Residue replacements in a minibinder for an MmcB family protein

The target was an MmcB family DNA repair protein from Actinomycetes.

Target sequence: MDAKFVLESLRRKYPLAAIVPELTIEDFDLPDSGMLTDALYTPQGHVPEGHKYERRIDALMFESLVRTAIEIKVSKADFNRDTYWKRRAWQQVTHRFVYVVPHDLDVMPPHGCGLWKVGEDGSIVVVKKAIVSRTPDPLPQIVTQRIAYRAAAHKWEAGGE

Starting binder sequence: SLLAEYEPKFDQEELADNIGSVKKMAEEAKAAGITNLRLVRRDVRRQVKLFLDSEGVDVDSDDGAQVAEEFTDFKMDYFIRLLQ

Predicted structure:
Amino acid sequence: MDAKFVLESLRRKYPLAAIVPELTIEDFDLPDSGMLTDALYTPQGHVPEGHKYERRIDALMFESLVRTAIEIKVSKADFNRDTYWKRRAWQQVTHRFVYVVPHDLDVMPPHGCGLWKVGEDGSIVVVKKAIVSRTPDPLPQIVTQRIAYRAAAHKWEAGGE
Amino acid sequence: SLLAEYEPKFDQEELADNIGSVKKMAEEAKAAGITNLRLVRRDVRRQVKLFLDSEGVDVDSDDGAQVAEEFTDFKMDYFIRLLQ
């Protein structure tokens, strides 16, 4: 089972959804050292302030005025490497954050995240519903433009593909 | 406290899961060297408001806002203790 199979399965279950694969968003500043300056964070342990990160998501799904972040994990080790600090940027700009995993992967989603399982036949079962954020932060303009450029380029190059 | 009056009405499994998420956040922050407590508090407040909304609390009401702030304070105190 791979990302392509999962995306095809999602398109079958949600035929009216627009599913945009492979997006990144900027995540800002990891720690500002001025906020926690006691001996637990000695000079050897201090992190440089003001660093930007790019956070990737496997897909962004649009349906019924809802944005859903889709993260595909195919192994327990890969699932367990995901942290709040890696997912927060996408979680904050979407109504739902959902992990999509093989039906036989024995994992529990982080608090507030959904867990959907994909069978070998491509069926999708909602094992845990995400907590819905009714007022997510807006998508950053650069993310919106990236989506728009892909749509425009696809139509130009492939006649609408 | 106002939070103490609301707390018994919450789904206790989801409440425990919400509180437990702060422990994970703190462990991950310590490992990554995250020290921006204003960022952490903003994110913790966001998590609190999402949970309260899912439990039917109107977070924009005076009472809901107070419950949210009390719960945020509790979770931030827990977070800070775990960093030590």
């Amino acid at each position: 089972m791979d990302a392509k199979f999962v995306l095809e399965s999602l398109r079958r279950k949600y035929p009216l959804a627009a599913i945009v694969p492979e997006l990144t968003i900027e995540d800002f500043d990891l720690p500002d050292s001025g906020m926690l300056t006691d001996a637990l964070y000695t000079p050897q342990g201090h992190v440089p302030e003001g660093h930007k990160y790019e956070r990737r998501i496997d897909a962004l799904m649009f349906e019924s005025l809802v944005r859903t972040a889709i993260e595909i994990k195919v192994s327990k080790a890969d699932f367990n490497r995901d942290t709040y600090w890696k997912r927060r940027a996408w979680q904050q700009v979407t109504h739902r954050f959902v992990y999509v995993v093989p039906h036989d992967l024995d994992v529990m989603p982080p608090h507030g995240c959904g867990l959907w399982k994909v069978g070998e036949d491509g069926s999708i079962v909602v094992v845990k519903k995400a907590i819905v954020s009714r007022t997510p932060d807006p998508l950053p303009q650069i993310v919106t433009q990236r989506i728009a450029y892909r749509a425009a380029a696809h139509k130009w190059e492939a006649g609408g593909e | 406290s106002l939070l103490a009056e609301y707390e018994p009405k919450f789904d206790q499994e989801e409440l425990a899961d919400n509180i437990g998420s702060v422990k994970k956040m703190a462990e991950e922050a310590k490992a990554a060297g995250i020290t921006n407590l204003r960022l952490v508090r903003r994110d913790v407040r966001r998590q609190v408001k999402l949970f309260l909304d899912s439990e039917g609390v109107d977070v924009d009401s005076d009472d809901g806002a107070q419950v949210a702030e009390e719960f945020t304070d509790f979770k931030m105190d827990y977070f800070i203790r775990l960093l030590q």

All structures and outcomes here were computed, and none was tested in the laboratory.

The first mutant was E28Y, in the binder's second helix. Glu28 packed against target Thr83 and hydrogen-bonded to the backbone of Tyr84. In the predictions, the mutant fell far below the starting design. It had no reliable pose, perhaps because a bulky ring could not reproduce the glutamate's hydrogen bond.

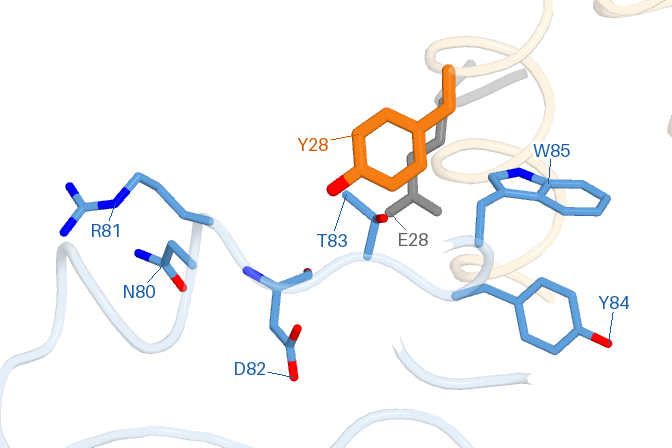
E28Y overlaid on the earlier pose near target Thr83, Tyr84 and Trp85, with the old side chain gray, the new one orange and target residues blue. Dashes in these pictures mark polar contacts in a single prediction; the description keeps to bonds found in a majority of the models.

T35V changed a binder loop threonine that rested against target Tyr41. With this replacement, predicted affinity dropped sharply, and the binder's placement became uncertain. Valine is similar in size, so the missing hydroxyl may have mattered.

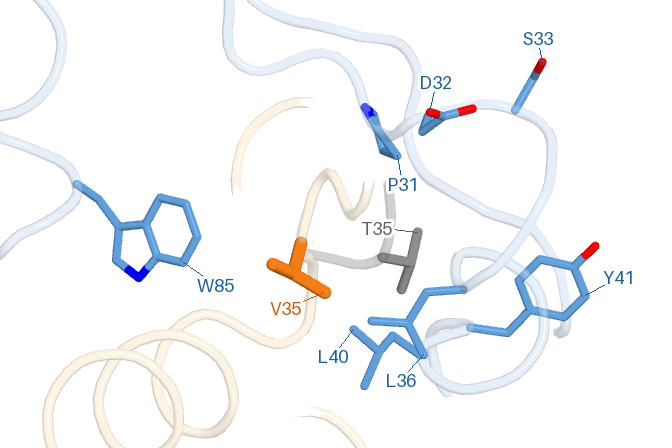
T35V with target Pro31, Leu36 and Tyr41.

R46S lay in the binder's third helix. Arg46 packed on target Gln92, hydrogen-bonded to its backbone and formed a salt bridge with Asp137. The variant was predicted to bind much worse. No dependable complex emerged, and serine presumably lacked the reach and charge for those contacts.

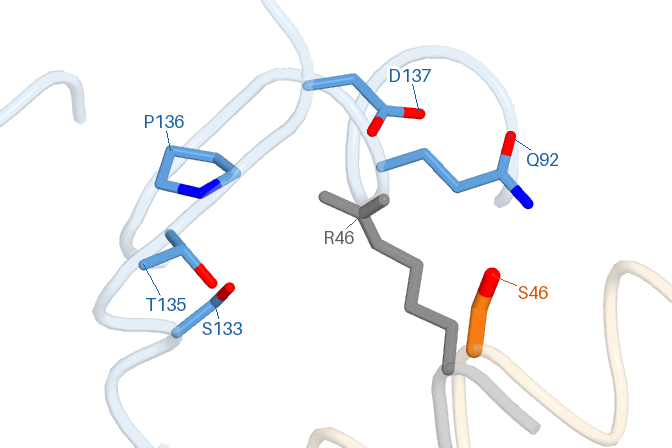
R46S with target Gln92, Pro136 and Asp137.

R46A replaced the same link to target Gln92 and Asp137 with a methyl group. Its computed standing was far below the starting design. The pose was again unresolved, suggesting that a helix-friendly residue could not make up for the lost arginine.

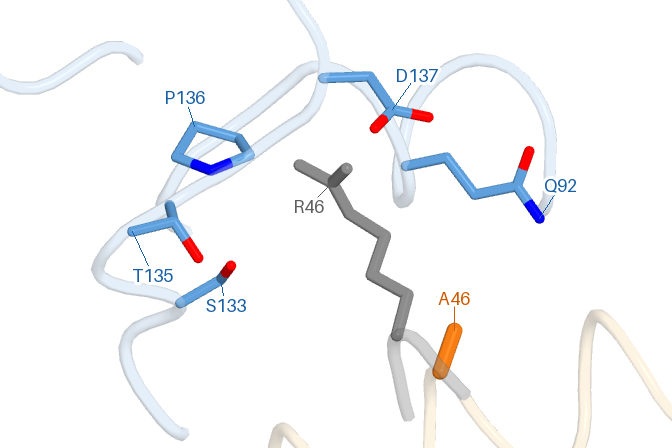
R46A with target Gln92, Ser133 and Asp137.

D43V altered a third-helix aspartate that packed on target Tyr84, hydrogen-bonded to Tyr84 and Gln92, and paired with Arg88. Once the binder carried valine there, its expected affinity fell steeply. It found no convincing pose, probably because a nonpolar side chain left those polar partners unsatisfied.

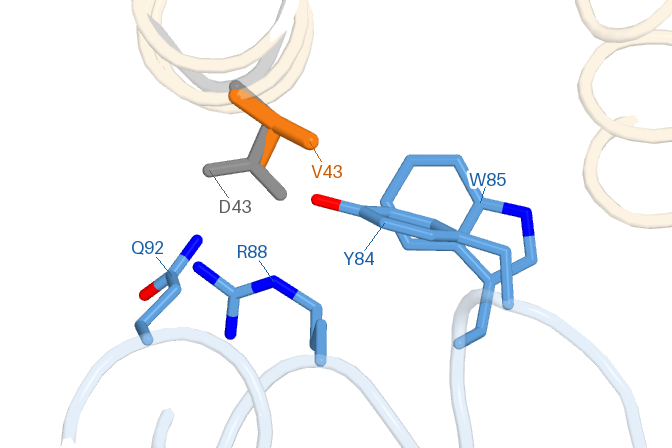
D43V overlaid on the earlier pose near target Tyr84, Arg88 and Gln92.

A29D added a charge in the second helix, where binder Ala29 lay against target Trp85. This variant was modelled as binding far worse, with no trustworthy placement. Pressing a larger, charged group against the indole ring was probably costly.

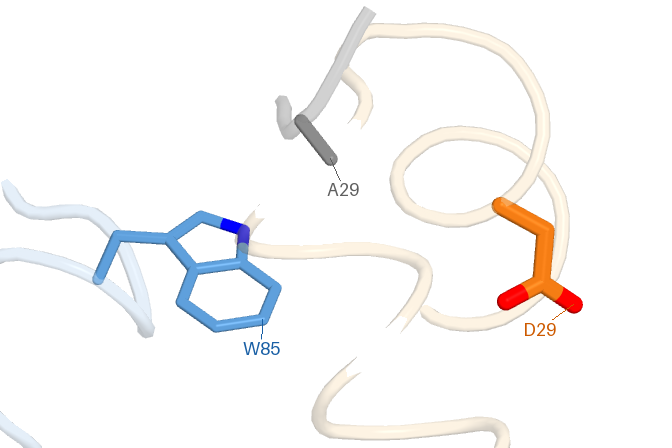
A29D overlaid on the earlier pose beside target Trp85.

E28V returned to the binder glutamate that touched target Thr83 and the Tyr84 backbone. It greatly underperformed the starting design in the predictions and gave no firm pose. With both tyrosine and valine faring badly, the glutamate's hydrogen bond seemed more important than side-chain size.

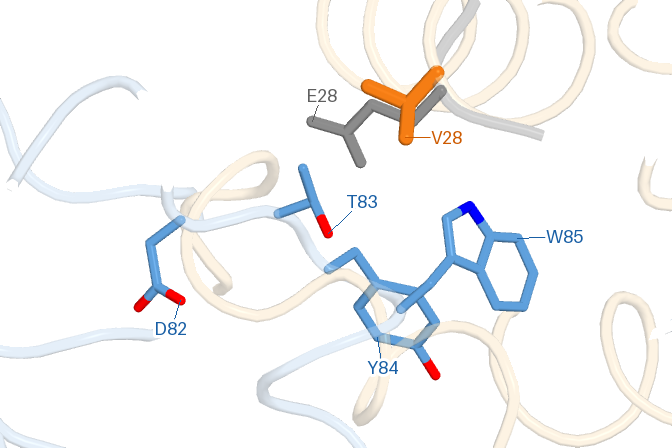
E28V overlaid on the earlier pose near target Thr83 and Tyr84.

V22M changed a second-helix valine that had no consistent contact with the target. With methionine there, predicted affinity rose, and this mutant became the best design so far. Met22 made no lasting target contact either. However, binder Leu39 traded packing on target Phe28 for target Asp29, and binder Arg42 gained a salt bridge to that aspartate. The effect was probably indirect, perhaps through altered packing within the binder.

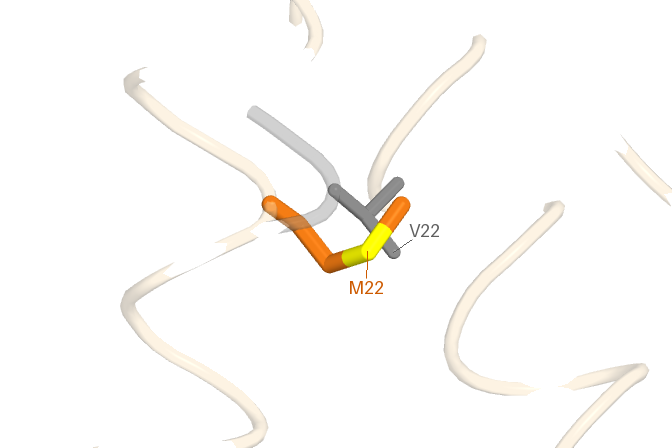
V22M, with no target residue close enough to be drawn.

N18Q, made on the V22M design, lengthened a second-helix side chain that packed on target His111 and hydrogen-bonded to it. The variant was predicted to bind worse. Gln18 kept the hydrogen bond but not the packing, and the pose shifted. Binder Asp17 lost its hydrogen bond to target His111, while binder Leu39 and Arg42 lost contact with target Leu30 and Asp29, respectively. The extra methylene apparently spoiled a close fit.

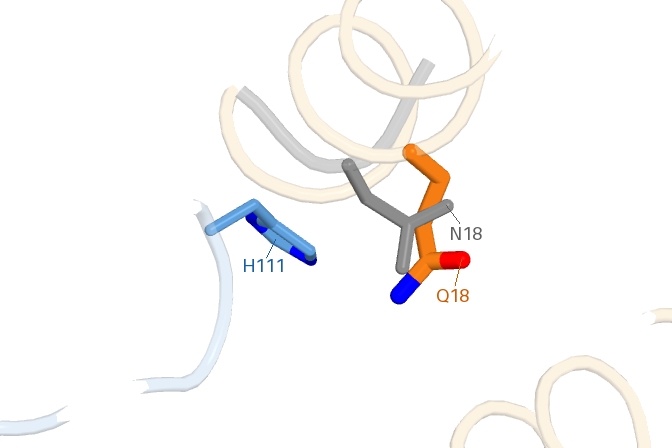
N18Q beside target His111.

E28Y was then tried with Met22 present, where binder Glu28 still met target Thr83 and the Tyr84 backbone. The prediction placed it far behind the best design so far. Its pose was again uncertain, so Met22 did not appear to relieve the need for glutamate.

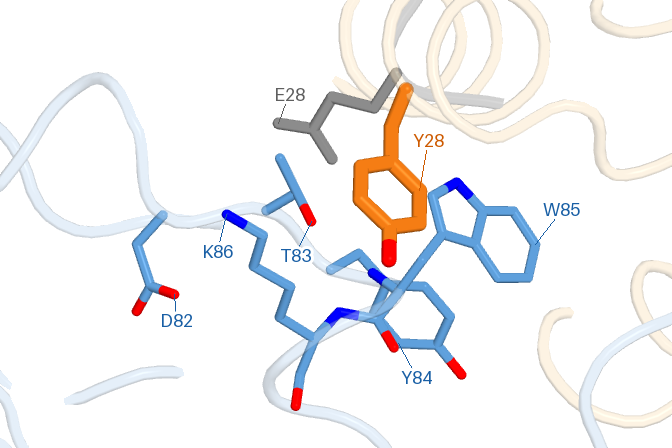
E28Y overlaid on the earlier pose near target Thr83, Tyr84 and Lys86.

L37F put an aromatic ring in the binder's third helix, in place of a leucine with no regular target contact. With this replacement, computed affinity fell. Phe37 had no regular target contact either, and the contacts did not explain the loss.

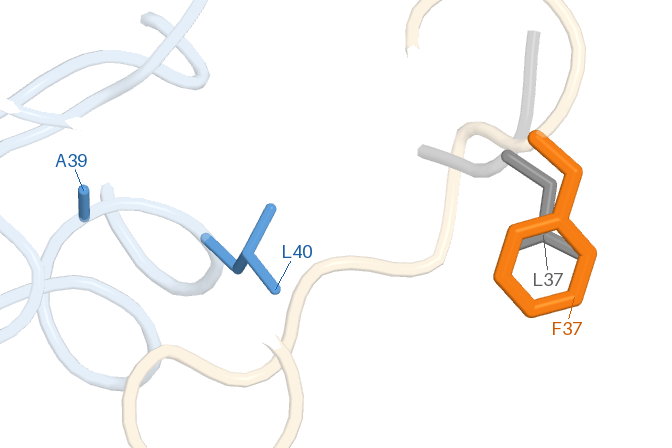
L37F with target Ala39 and Leu40.

A29L enlarged the binder alanine that packed against target Trp85. The variant was expected to bind far worse and could not be placed reliably. Since both charged aspartate and nonpolar leucine did poorly, a shortage of room was the simplest explanation.

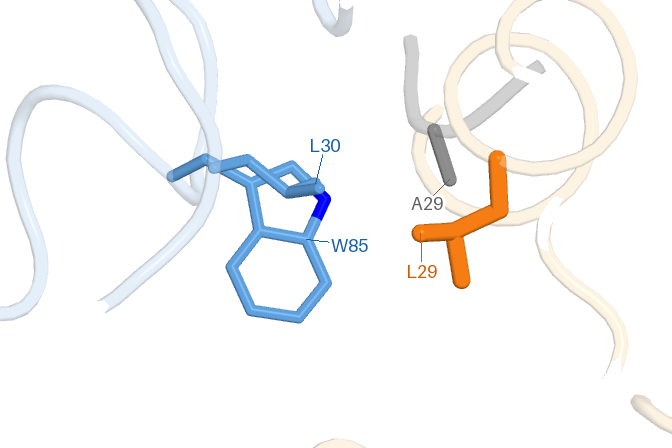
A29L with target Leu30 and Trp85.

G33P changed a binder loop glycine that only grazed target Gly34. In the predictions, it ranked far below the best design so far. The pose moved, leaving Pro33 brushing several target residues from Tyr41 to His51. Binder Ala29 and Lys30 now packed on target Tyr41, and binder Ile34 on target Leu40, but binder Met25, Ala29 and Ile34 each lost an interaction with target Trp85. Proline probably forbade a backbone turn that glycine allowed, and the new contacts did not compensate.

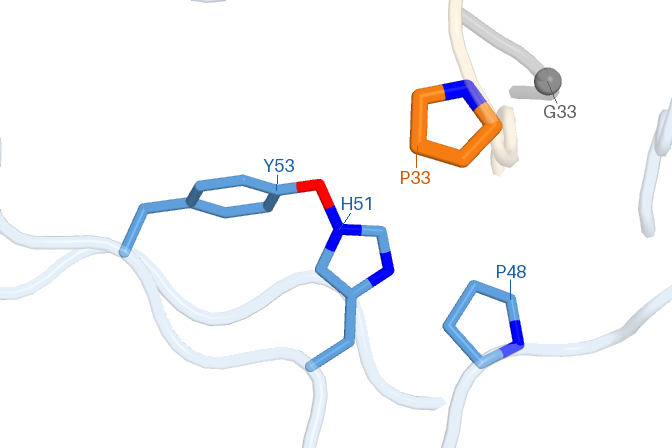
G33P with target Pro48, His51 and Tyr53.

T35V was repeated on the V22M design, in which binder Thr35 made only slight contact with target Leu36. With valine there, predicted affinity fell sharply. Val35 packed on target Tyr41, but the pose shifted and binder Arg42 lost its salt bridge to target Asp29. Both results at this position suggested that threonine helped shape the loop.

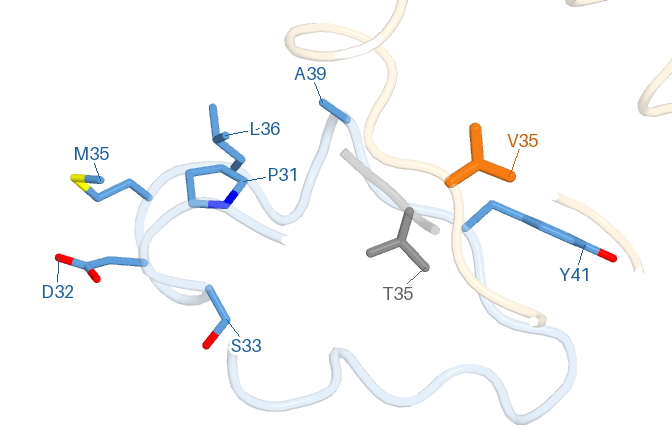
T35V with target Leu36, Ala39 and Tyr41.

D17S shortened a second-helix aspartate that packed on target His111 and hydrogen-bonded to it. The variant was predicted to bind better, and the best design so far became V22M+D17S. Ser17 kept the packing and lost the hydrogen bond. In exchange, binder Glu14 gained hydrogen bonds to His111 through its backbone and side chain, and binder Ser21 gained one to the histidine's backbone. The smaller, neutral residue may have let the helix settle more favorably around the histidine.

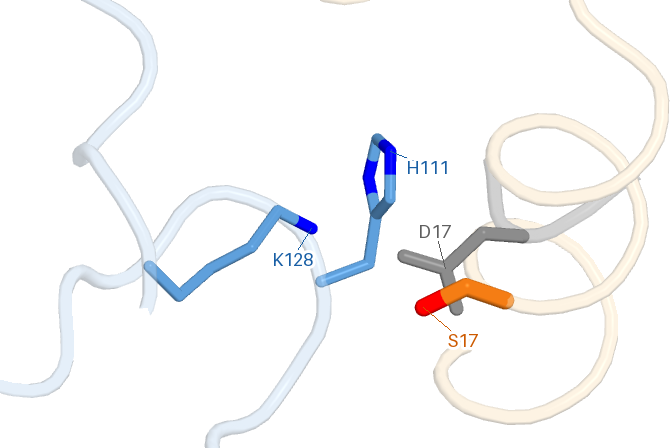
D17S with target His111 and Lys128.

N36I, made on V22M+D17S, changed a binder loop asparagine that had no persistent target contact in that design. Its computed standing was far below the best design so far, and no credible pose was found. Target contacts offered no explanation, though a branched, nonpolar residue may have disturbed the turn into the third helix.

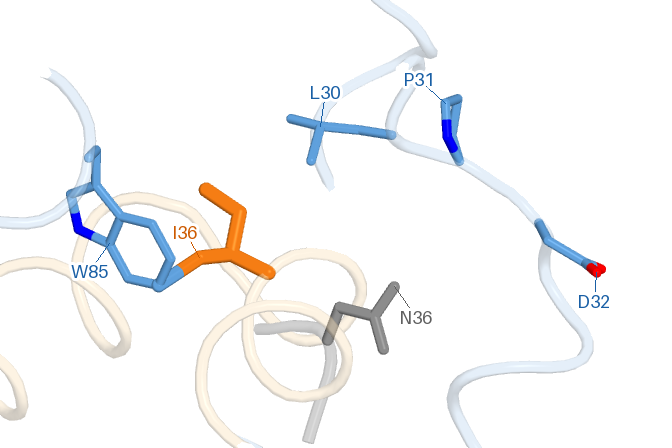
N36I with target Leu30, Pro31 and Trp85.

R46V revisited the binder arginine, which still held target Gln92 and Asp137. With this replacement, expected affinity dropped steeply. Val46 made no stable target contact, and the pose shifted. Like serine and alanine, valine was probably too short, and it had no charge to offer Asp137.

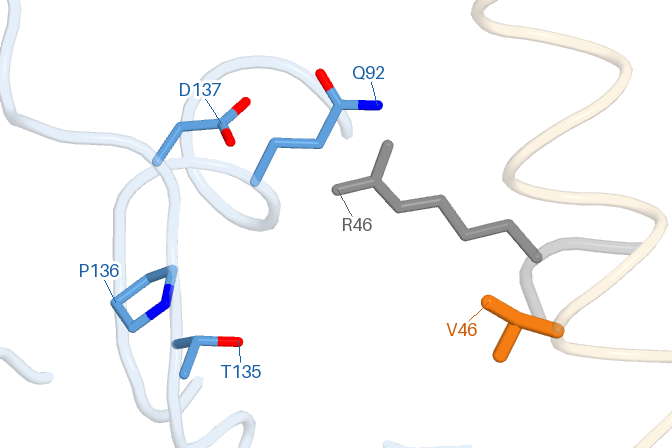
R46V with target Gln92, Thr135 and Asp137.

E14L replaced a second-helix glutamate that hydrogen-bonded to target His111 and formed a salt bridge with target Lys128. The variant was predicted to bind far worse. Leu14 merely packed on His111, and the pose moved. Binder Ser17 swapped its packing on the histidine for a hydrogen bond, binder Ser21 lost its bond to the histidine's backbone, and binder Gln47 left target Tyr84. Nonpolar contact seemed a poor substitute for the carboxylate's interactions.

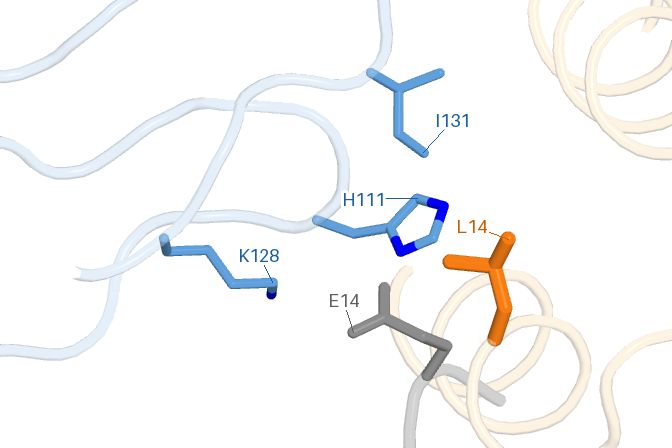
E14L with target His111, Lys128 and Ile131.

The best design overall was V22M+D17S. It had a confidently predicted interface and ranked far above the start.

Final binder sequence: SLLAEYEPKFDQEELASNIGSMKKMAEEAKAAGITNLRLVRRDVRRQVKLFLDSEGVDVDSDDGAQVAEEFTDFKMDYFIRLLQ

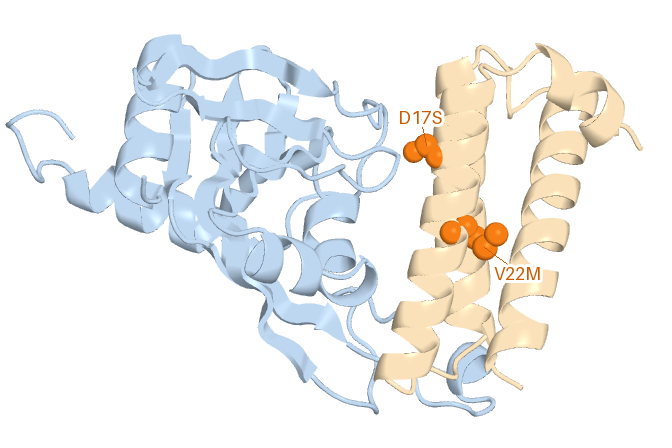
The final complex, with the target pale blue, the binder pale orange and the side chains that differ from the start as orange spheres.

The predictions favored a binder with charged groups matched to this target's polar sites: Asp43 for target Tyr84, Arg88 and Gln92, Arg46 for target Gln92 and Asp137, and Glu28 for target Thr83 and the Tyr84 backbone. Around target His111 they favored Glu14, which also reached target Lys128, along with serine over aspartate at binder position 17 and asparagine over glutamine at 18. Binder Ser21 completed that polar cluster.

Target Trp85 was covered by binder Met25, Ala29, Ile34 and Val40, and position 29 appeared to need a small side chain. Further along the third helix, binder Leu50, Asp53 and Ser54 met target Ser133, Arg134 and Ile131, respectively, though these positions were never varied. Away from steady target contact, the predictions favored Met22 and Leu37 in the binder's helices, and Gly33, Thr35 and Asn36 in its loop. They argued against trading the charged anchors for short or nonpolar side chains, crowding target Trp85, or making that loop stiffer or more hydrophobic.